Mutating a minibinder against the ribosomal silencing factor RsfS

An aspartate lies on a strand of the target, a negative charge in a site otherwise rich in hydrophobic side chains. That target is RsfS from Gammaproteobacteria, and the binder was a helical design of 76 residues. All structures and outcomes described here are computed predictions, plausible but unverified by experiment.

Target sequence: MQSKTLREFIIDKLDDLKGDAIVAIDVQGKSDITDCMILCTGTSTRHVSALADNLIQESRLAGIRALGTEGQKLSDWVVIDFGEVIVHVMQEESRRVYELEALWSE

Starting binder: MSPKERKEIVRKRREKLAKEVERELGKEIAEELAEDARAVKRDAKNPVLILYRALFISADSDLEELDRMEAEEAAQ

Structure prediction before any mutation:
């Protein structure tokens, strides 16, 4: 699956469970480890966990297997690494505190 | 894809991650993360460190799982 199609798939699955403030950031030329970072806000740690779990399960059913995941125990910031796309599902407080999208917006 | 092939993909990407961290956060931090990312404290004041730490831990967890899959294949 192409990175553009993967990005669209991921956004659709996050939107299905009402992920908030979904942003895709093109990091080509800024990072060598991925092409795109997708950020999504969950309203609670349970919502973050549900978003991450659904994405992982739906991607597996679609034949897309994540390279790795981290943060599911605490679920304040879950990282799902698909290689060409890295997904960040964050609780609102964590998203505000860390301001990750500002790091690559410039 | 076999566990051995997936491990090689993860290892090569981990090398790229280490070089990127060296560029962004310095050699000492990159070496600390490469050696034992879980031992590096999550620093709430440094979001770049938090991000790269999470990516290293993710890669290390994947390698550990792939090692387990290889062991199961060898036992069959």

The aspartate, Asp81, formed a salt bridge with Arg13 on the binder's first helix. Further along that helix, Leu17 and Glu20 met the target loop from Ser31 to Ile33. The binder's third helix lay across the target's strands and reached its Tyr98, Leu103 and Trp104. Each variant was made from the best design so far, called the parent, and compared with it.

Glutamate in place of Arg42, in a binder loop, was predicted to be neutral for binding. The arginine had formed a salt bridge with target Asp76, whereas glutamate found no lasting partner, and binder Ser58 also lost its hydrogen bond to the backbone of target Gly68. Neither interaction seemed essential, and the parent was kept.

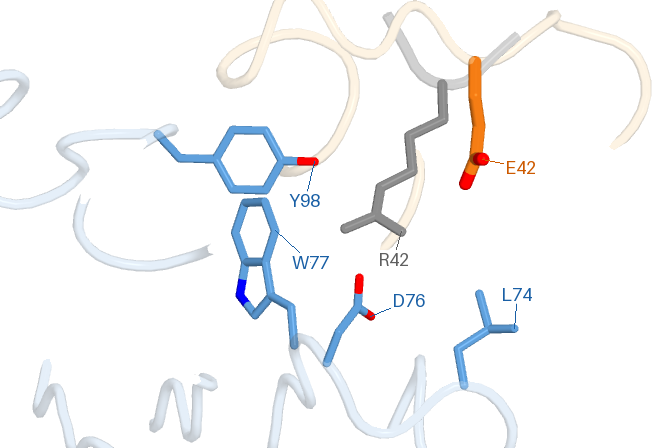
Glutamate (orange) in place of binder Arg42 (gray), with target Asp76, Trp77 and Tyr98 in blue. Here and below, any dashes link polar atoms that lie close in one sampled model; a bond that most other predictions lack is treated as absent in the text.

A binder with phenylalanine in place of Arg13 and leucine in place of Lys16, both on the first helix, was a weaker predicted hit than the parent. Arg13 had bonded to target Asp81 and the Ile33 backbone, while Lys16 only grazed the target. The variant could not be placed reliably. Phenylalanine's inability to make those polar bonds is a plausible cause, though the mutations were not separated.

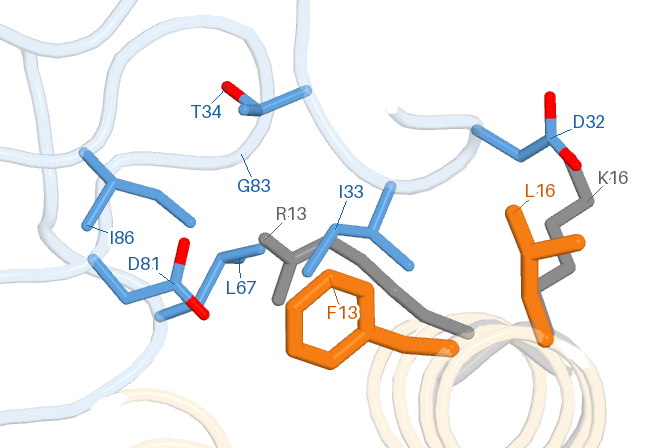
Phenylalanine and leucine in place of Arg13 and Lys16, laid onto the parent's pose near target Asp32, Ile33 and Asp81.

With lysine in place of Arg23 on the first helix, the modelled affinity stayed about where it was. Lysine preserved the positive charge but not the salt bridge to target Asp32, which suggests that this pairing added little.

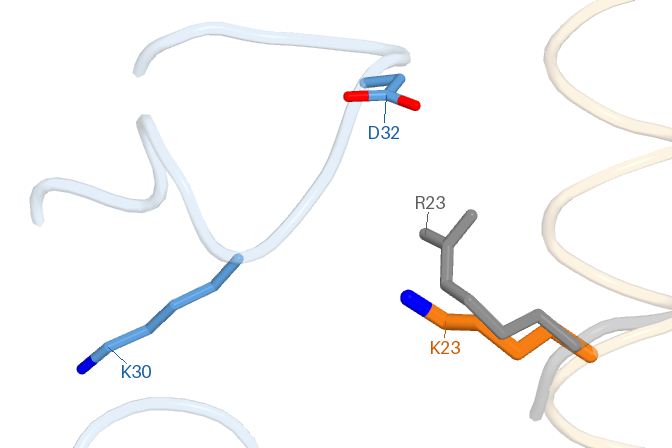
Lysine in place of Arg23, with target Lys30 and Asp32.

On the third helix, threonine in place of Ser58 was computed to be binding-neutral. Serine had hydrogen-bonded to the backbone of target Gly68 and Thr69. Threonine simply rested against those residues, so close contact may have served as well as the bonds.

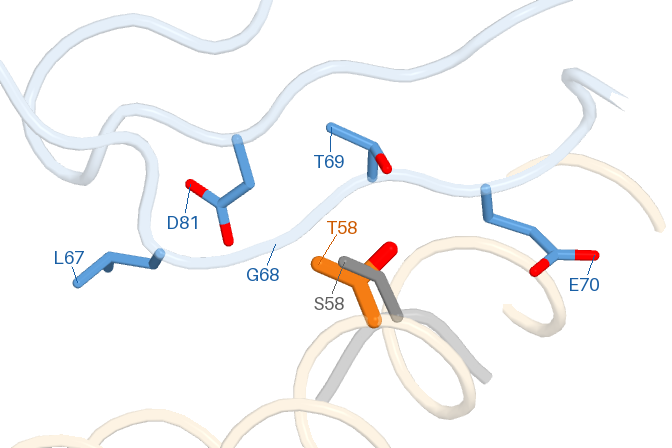
Threonine in place of Ser58, with target Gly68, Thr69 and Glu70.

Applied to the same parent, lysine in place of Arg42 was predicted to make little difference to binding. The salt bridge to target Asp76 disappeared again, while binder Arg6 gained a hydrogen bond to the backbone of target Ala66. This loop position apparently tolerated either charge.

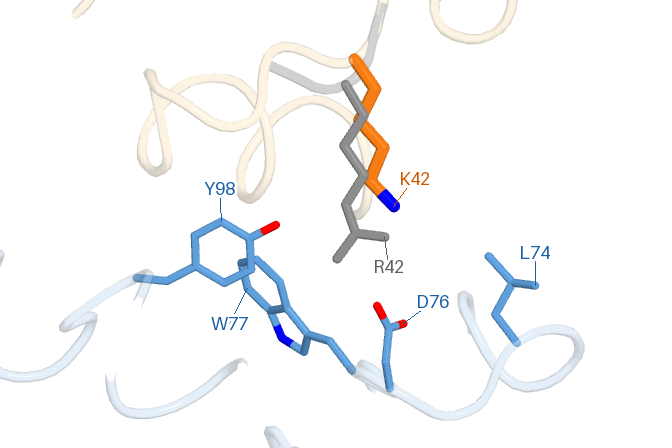
Lysine in place of Arg42, with target Asp76, Trp77 and Tyr98.

Phenylalanine in place of Leu55 on the third helix was expected to be detrimental to binding. Leucine had nestled against target Ile86, and the variant had no dependable binding mode. Both side chains are hydrophobic, so the trouble may have been the size and rigidity of the ring. The starting design remained the parent.

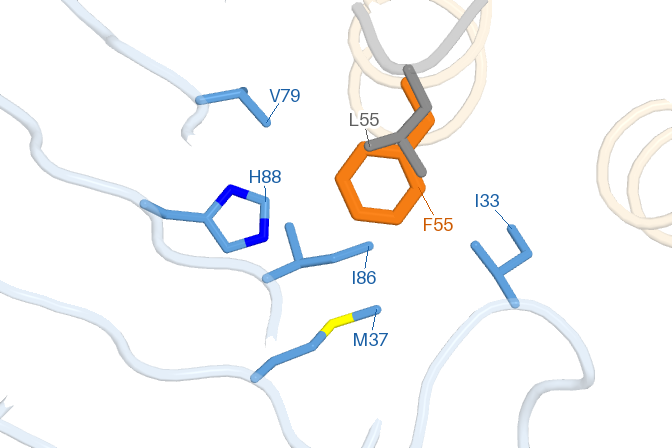
Phenylalanine in place of Leu55, with target Val79, Ile86 and His88.

A binder with leucine in place of Val48 and glutamate in place of Asp62, both on the third helix, was a far stronger predicted hit. Leu48 touched target Leu103, as valine had. Asp62 had leaned on target Leu67, whereas the longer glutamate formed a salt bridge with target Arg65. On the first helix, Arg13 gained packing against target Asp81 and Gly83, and Glu20 against target Ile33. Neither mutation could be credited alone, and both were carried forward in the new parent.

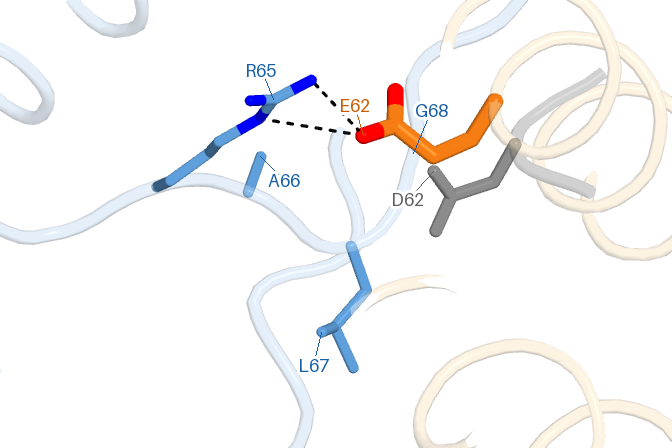
Glutamate in place of Asp62, with target Arg65 and Leu67.

With threonine in place of Arg13, the predicted affinity fell sharply. Arginine had paired with target Asp81, hydrogen-bonded to the backbone of Ile33 and Gly83, and lain against Leu67. No convincing complex emerged with threonine, which was probably too short to reach these partners.

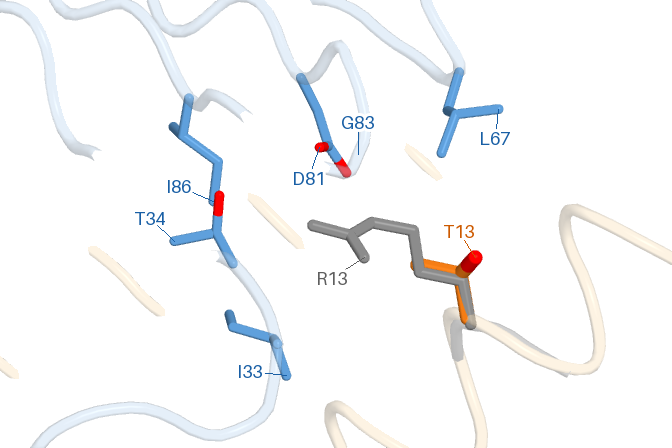
Threonine in place of Arg13, laid onto the parent's pose near target Ile33, Asp81 and Gly83.

For this parent, valine in place of Glu62 was binding-neutral in the model. The salt bridge to target Arg65 gave way to faint contact with target Leu67 and Gly68. That bridge was therefore unlikely to explain the earlier gain by itself, a reminder that a conspicuous new contact need not be the important one. Glu62 was retained.

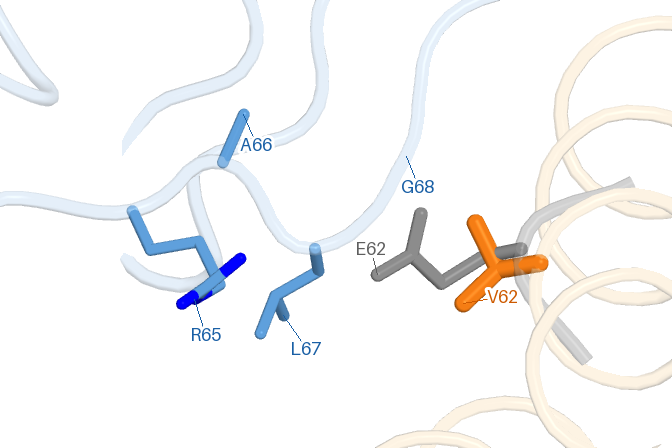
Valine in place of Glu62, with target Arg65, Leu67 and Gly68.

Applied to the third helix, leucine in place of Ile57 was predicted to be neutral for binding. Both isomers lay against target Glu70, a contact that seemed indifferent to where the side chain branched.

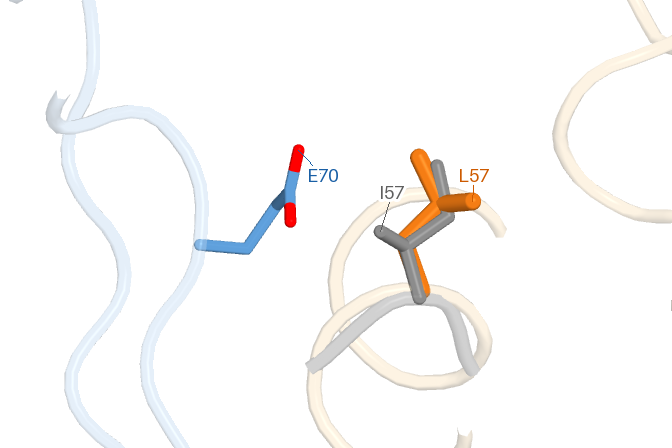
Leucine in place of Ile57, with target Glu70.

Glutamate in place of Arg6, together with valine in place of Arg13, was expected to be highly detrimental to binding. Arg6, early in the first helix, had hydrogen-bonded to the backbone of target Arg65 and Ala66. Glutamate might have complemented the charge of Arg65, but the variant found no settled position. Valine cannot bond to target Asp81, which could account for the loss, although the share of each mutation is unknown.

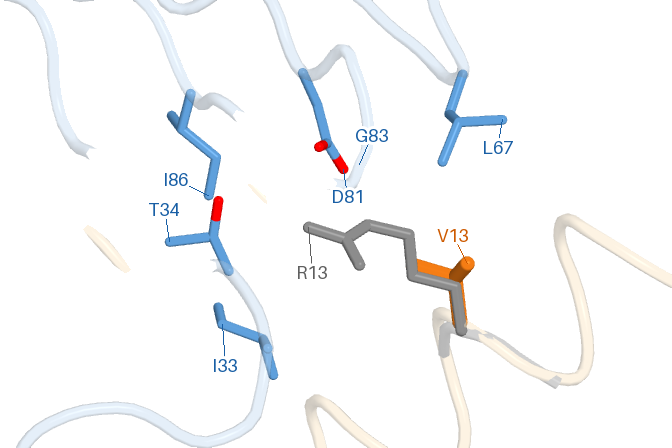
Valine in place of Arg13, laid onto the parent's pose near target Ile33, Leu67 and Asp81.

A binder with lysine in place of Glu20 and histidine in place of Leu55 was a far weaker predicted hit. Glu20 had hydrogen-bonded to target Ser31 and the backbone of Asp32 and Ile33, despite the nearby negative charge, and Leu55 had touched target Asp81 and Ile86. The variant's placement was uncertain. Lysine cannot accept hydrogen bonds as glutamate does, and histidine is more polar than leucine, so either could have done the harm.

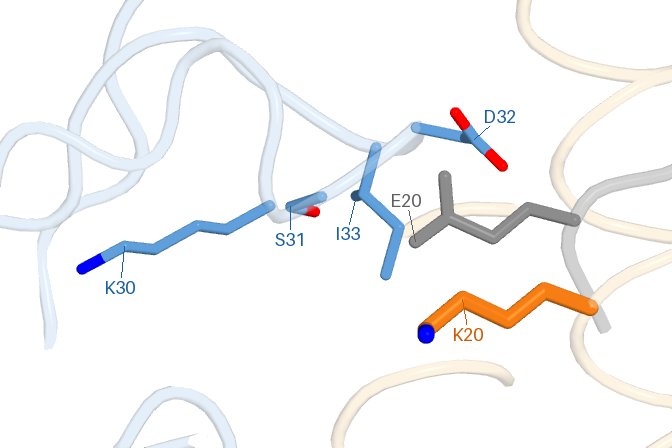
Lysine in place of Glu20, with target Ser31, Asp32 and Ile33.

With tyrosine in place of Arg13 and alanine in place of Pro47, the computed affinity dropped steeply. Pro47, at the start of the third helix, had sat against target Tyr98, and the variant gave no trustworthy arrangement to inspect. The bulky tyrosine may have fitted poorly beside target Asp81, but losing the proline could also have mattered.

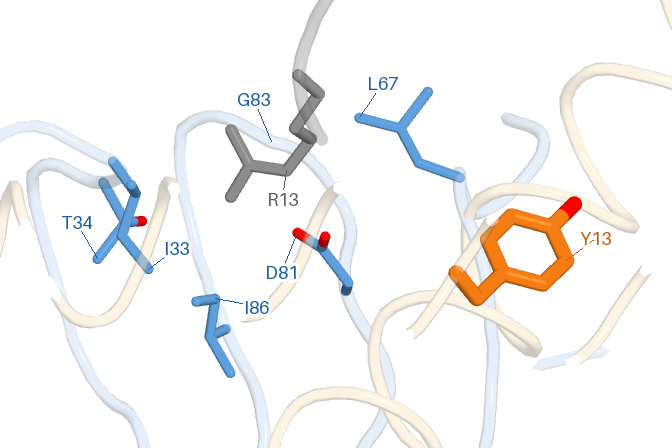
Tyrosine in place of Arg13, laid onto the parent's pose near target Ile33, Leu67 and Asp81.

Asparagine in place of Val10, combined with alanine in place of Leu55, greatly hindered predicted binding. Val10 on the first helix had only brushed target Leu67, and the variant could not be positioned with any certainty. Alanine may have left a gap over target Ile86, while asparagine may have brought a polar group to a greasy surface.

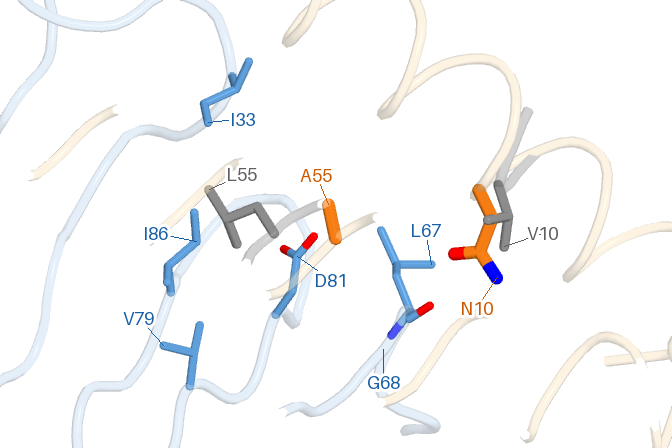
Alanine and asparagine in place of Leu55 and Val10, laid onto the parent's pose near target Leu67, Asp81 and Ile86.

Applied to the third helix, methionine in place of Ala54 was predicted to be highly beneficial for binding. Alanine had touched target Glu70 and Val79. Methionine kept those contacts and also reached target Trp77, so its long, flexible side chain probably filled space that a methyl group had left empty. This variant became the parent.

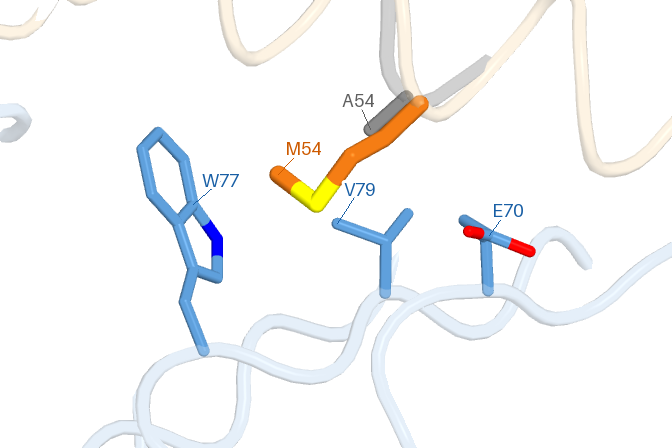
Methionine in place of Ala54, with target Glu70, Trp77 and Val79.

Histidine in place of Arg13 was expected to benefit binding relative to that parent. The salt bridge and backbone bonds of arginine were gone, but histidine hydrogen-bonded to target Asp81 and fitted against target Ile33 and Leu67. Binder Glu62 also gained contact with Leu67, while binder Arg6 lost its bond to target Ala66. A compact ring that still bonded to the aspartate apparently suited this partly hydrophobic spot, and the mutation was carried forward.

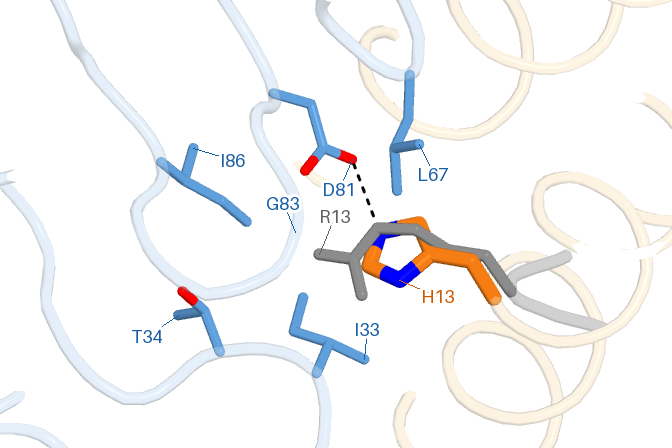
Histidine in place of Arg13, with target Ile33, Leu67 and Asp81.

A binder with tryptophan in place of Arg23 and aspartate in place of Ser58 was a much weaker hit in the model. Arg23 had only skimmed target Lys30 and Asp32, whereas Ser58 had lain close along target Gly68 to Glu70. No reliable complex was obtained. A negative charge pressed toward Glu70 is a reasonable suspect, but the tryptophan cannot be excluded.

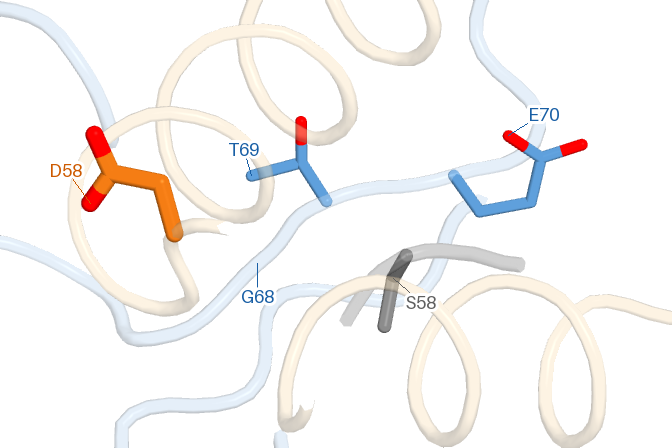
Aspartate in place of Ser58, laid onto the parent's pose near target Gly68, Thr69 and Glu70.

With alanine in place of Ser58, the predicted affinity held roughly steady. Alanine stayed against target Gly68 and Thr69 but no longer touched Glu70. Together with the threonine result, this suggested that a small, uncharged side chain was enough. The parent kept its serine.

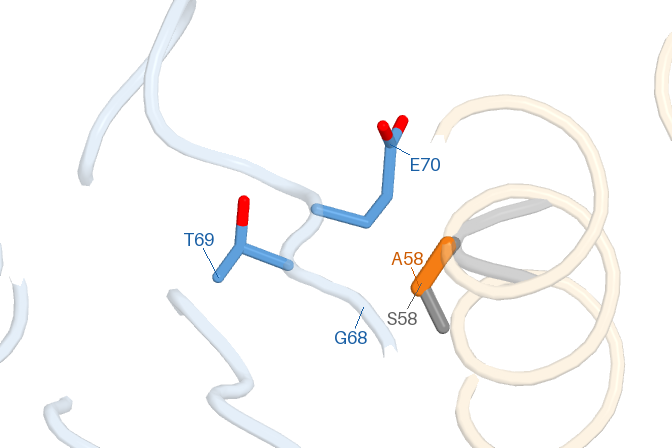
Alanine in place of Ser58, with target Gly68, Thr69 and Glu70.

On the third helix, methionine in place of Leu51 was modelled as binding-neutral. Like leucine, it lay against target Trp77, His88 and Trp104, and binder Leu55 picked up a contact with target Val79. This aromatic patch seemed to accept either side chain, and the parent was unchanged.

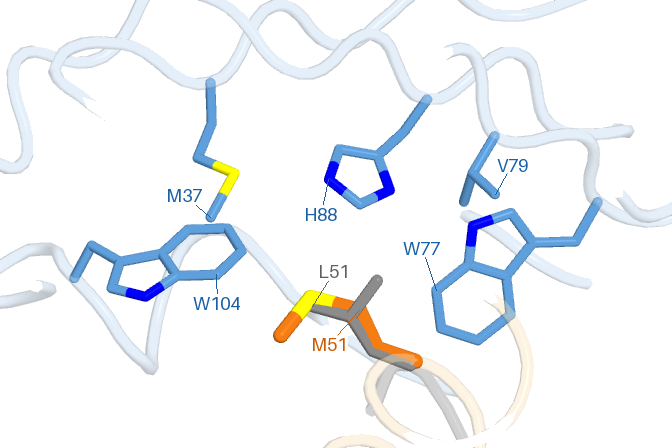
Methionine in place of Leu51, with target Trp77, His88 and Trp104.

The best design overall carried histidine in place of Arg13, leucine in place of Val48, methionine in place of Ala54 and glutamate in place of Asp62. It was predicted to bind far better than the starting design, with a confidently modelled interface.

Final binder: MSPKERKEIVRKHREKLAKEVERELGKEIAEELAEDARAVKRDAKNPLLILYRMLFISADSELEELDRMEAEEAAQ

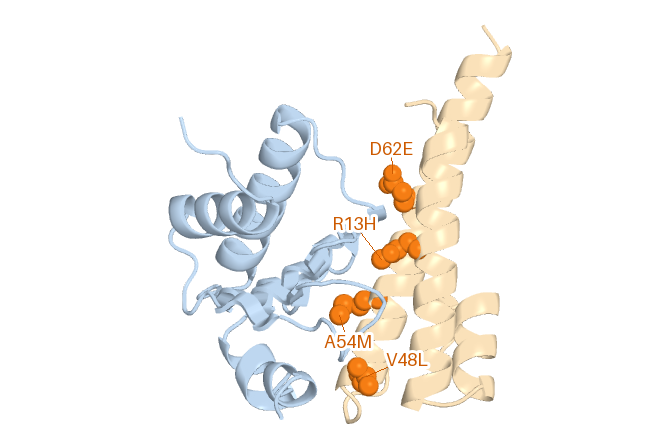
The whole final complex, with the target in pale blue, the binder in pale orange and the side chains that differ from the start as orange spheres.

On the binder's first helix, the predictions favored a side chain at position 13 that could both fit beside target Asp81 and bond to it, with histidine ahead of arginine. Glu20 stayed bonded to the target loop at Ser31, though it was never tested alone. On the third helix, they favored hydrophobic side chains of the appropriate size: methionine at 54 reaching target Trp77, leucine at 55 over target Ile86, and leucine or methionine at 51. Position 58 did well with a small, uncharged residue, and Leu48 and Glu62 were favored as a pair. The salt bridges from binder positions 23, 42 and 62 each appeared dispensable.

The predictions argued directly against threonine at 13 and phenylalanine at 55. Less certainly, because these came in paired mutations, they discouraged valine, phenylalanine or tyrosine at 13, alanine or histidine at 55, lysine at 20 and aspartate at 58.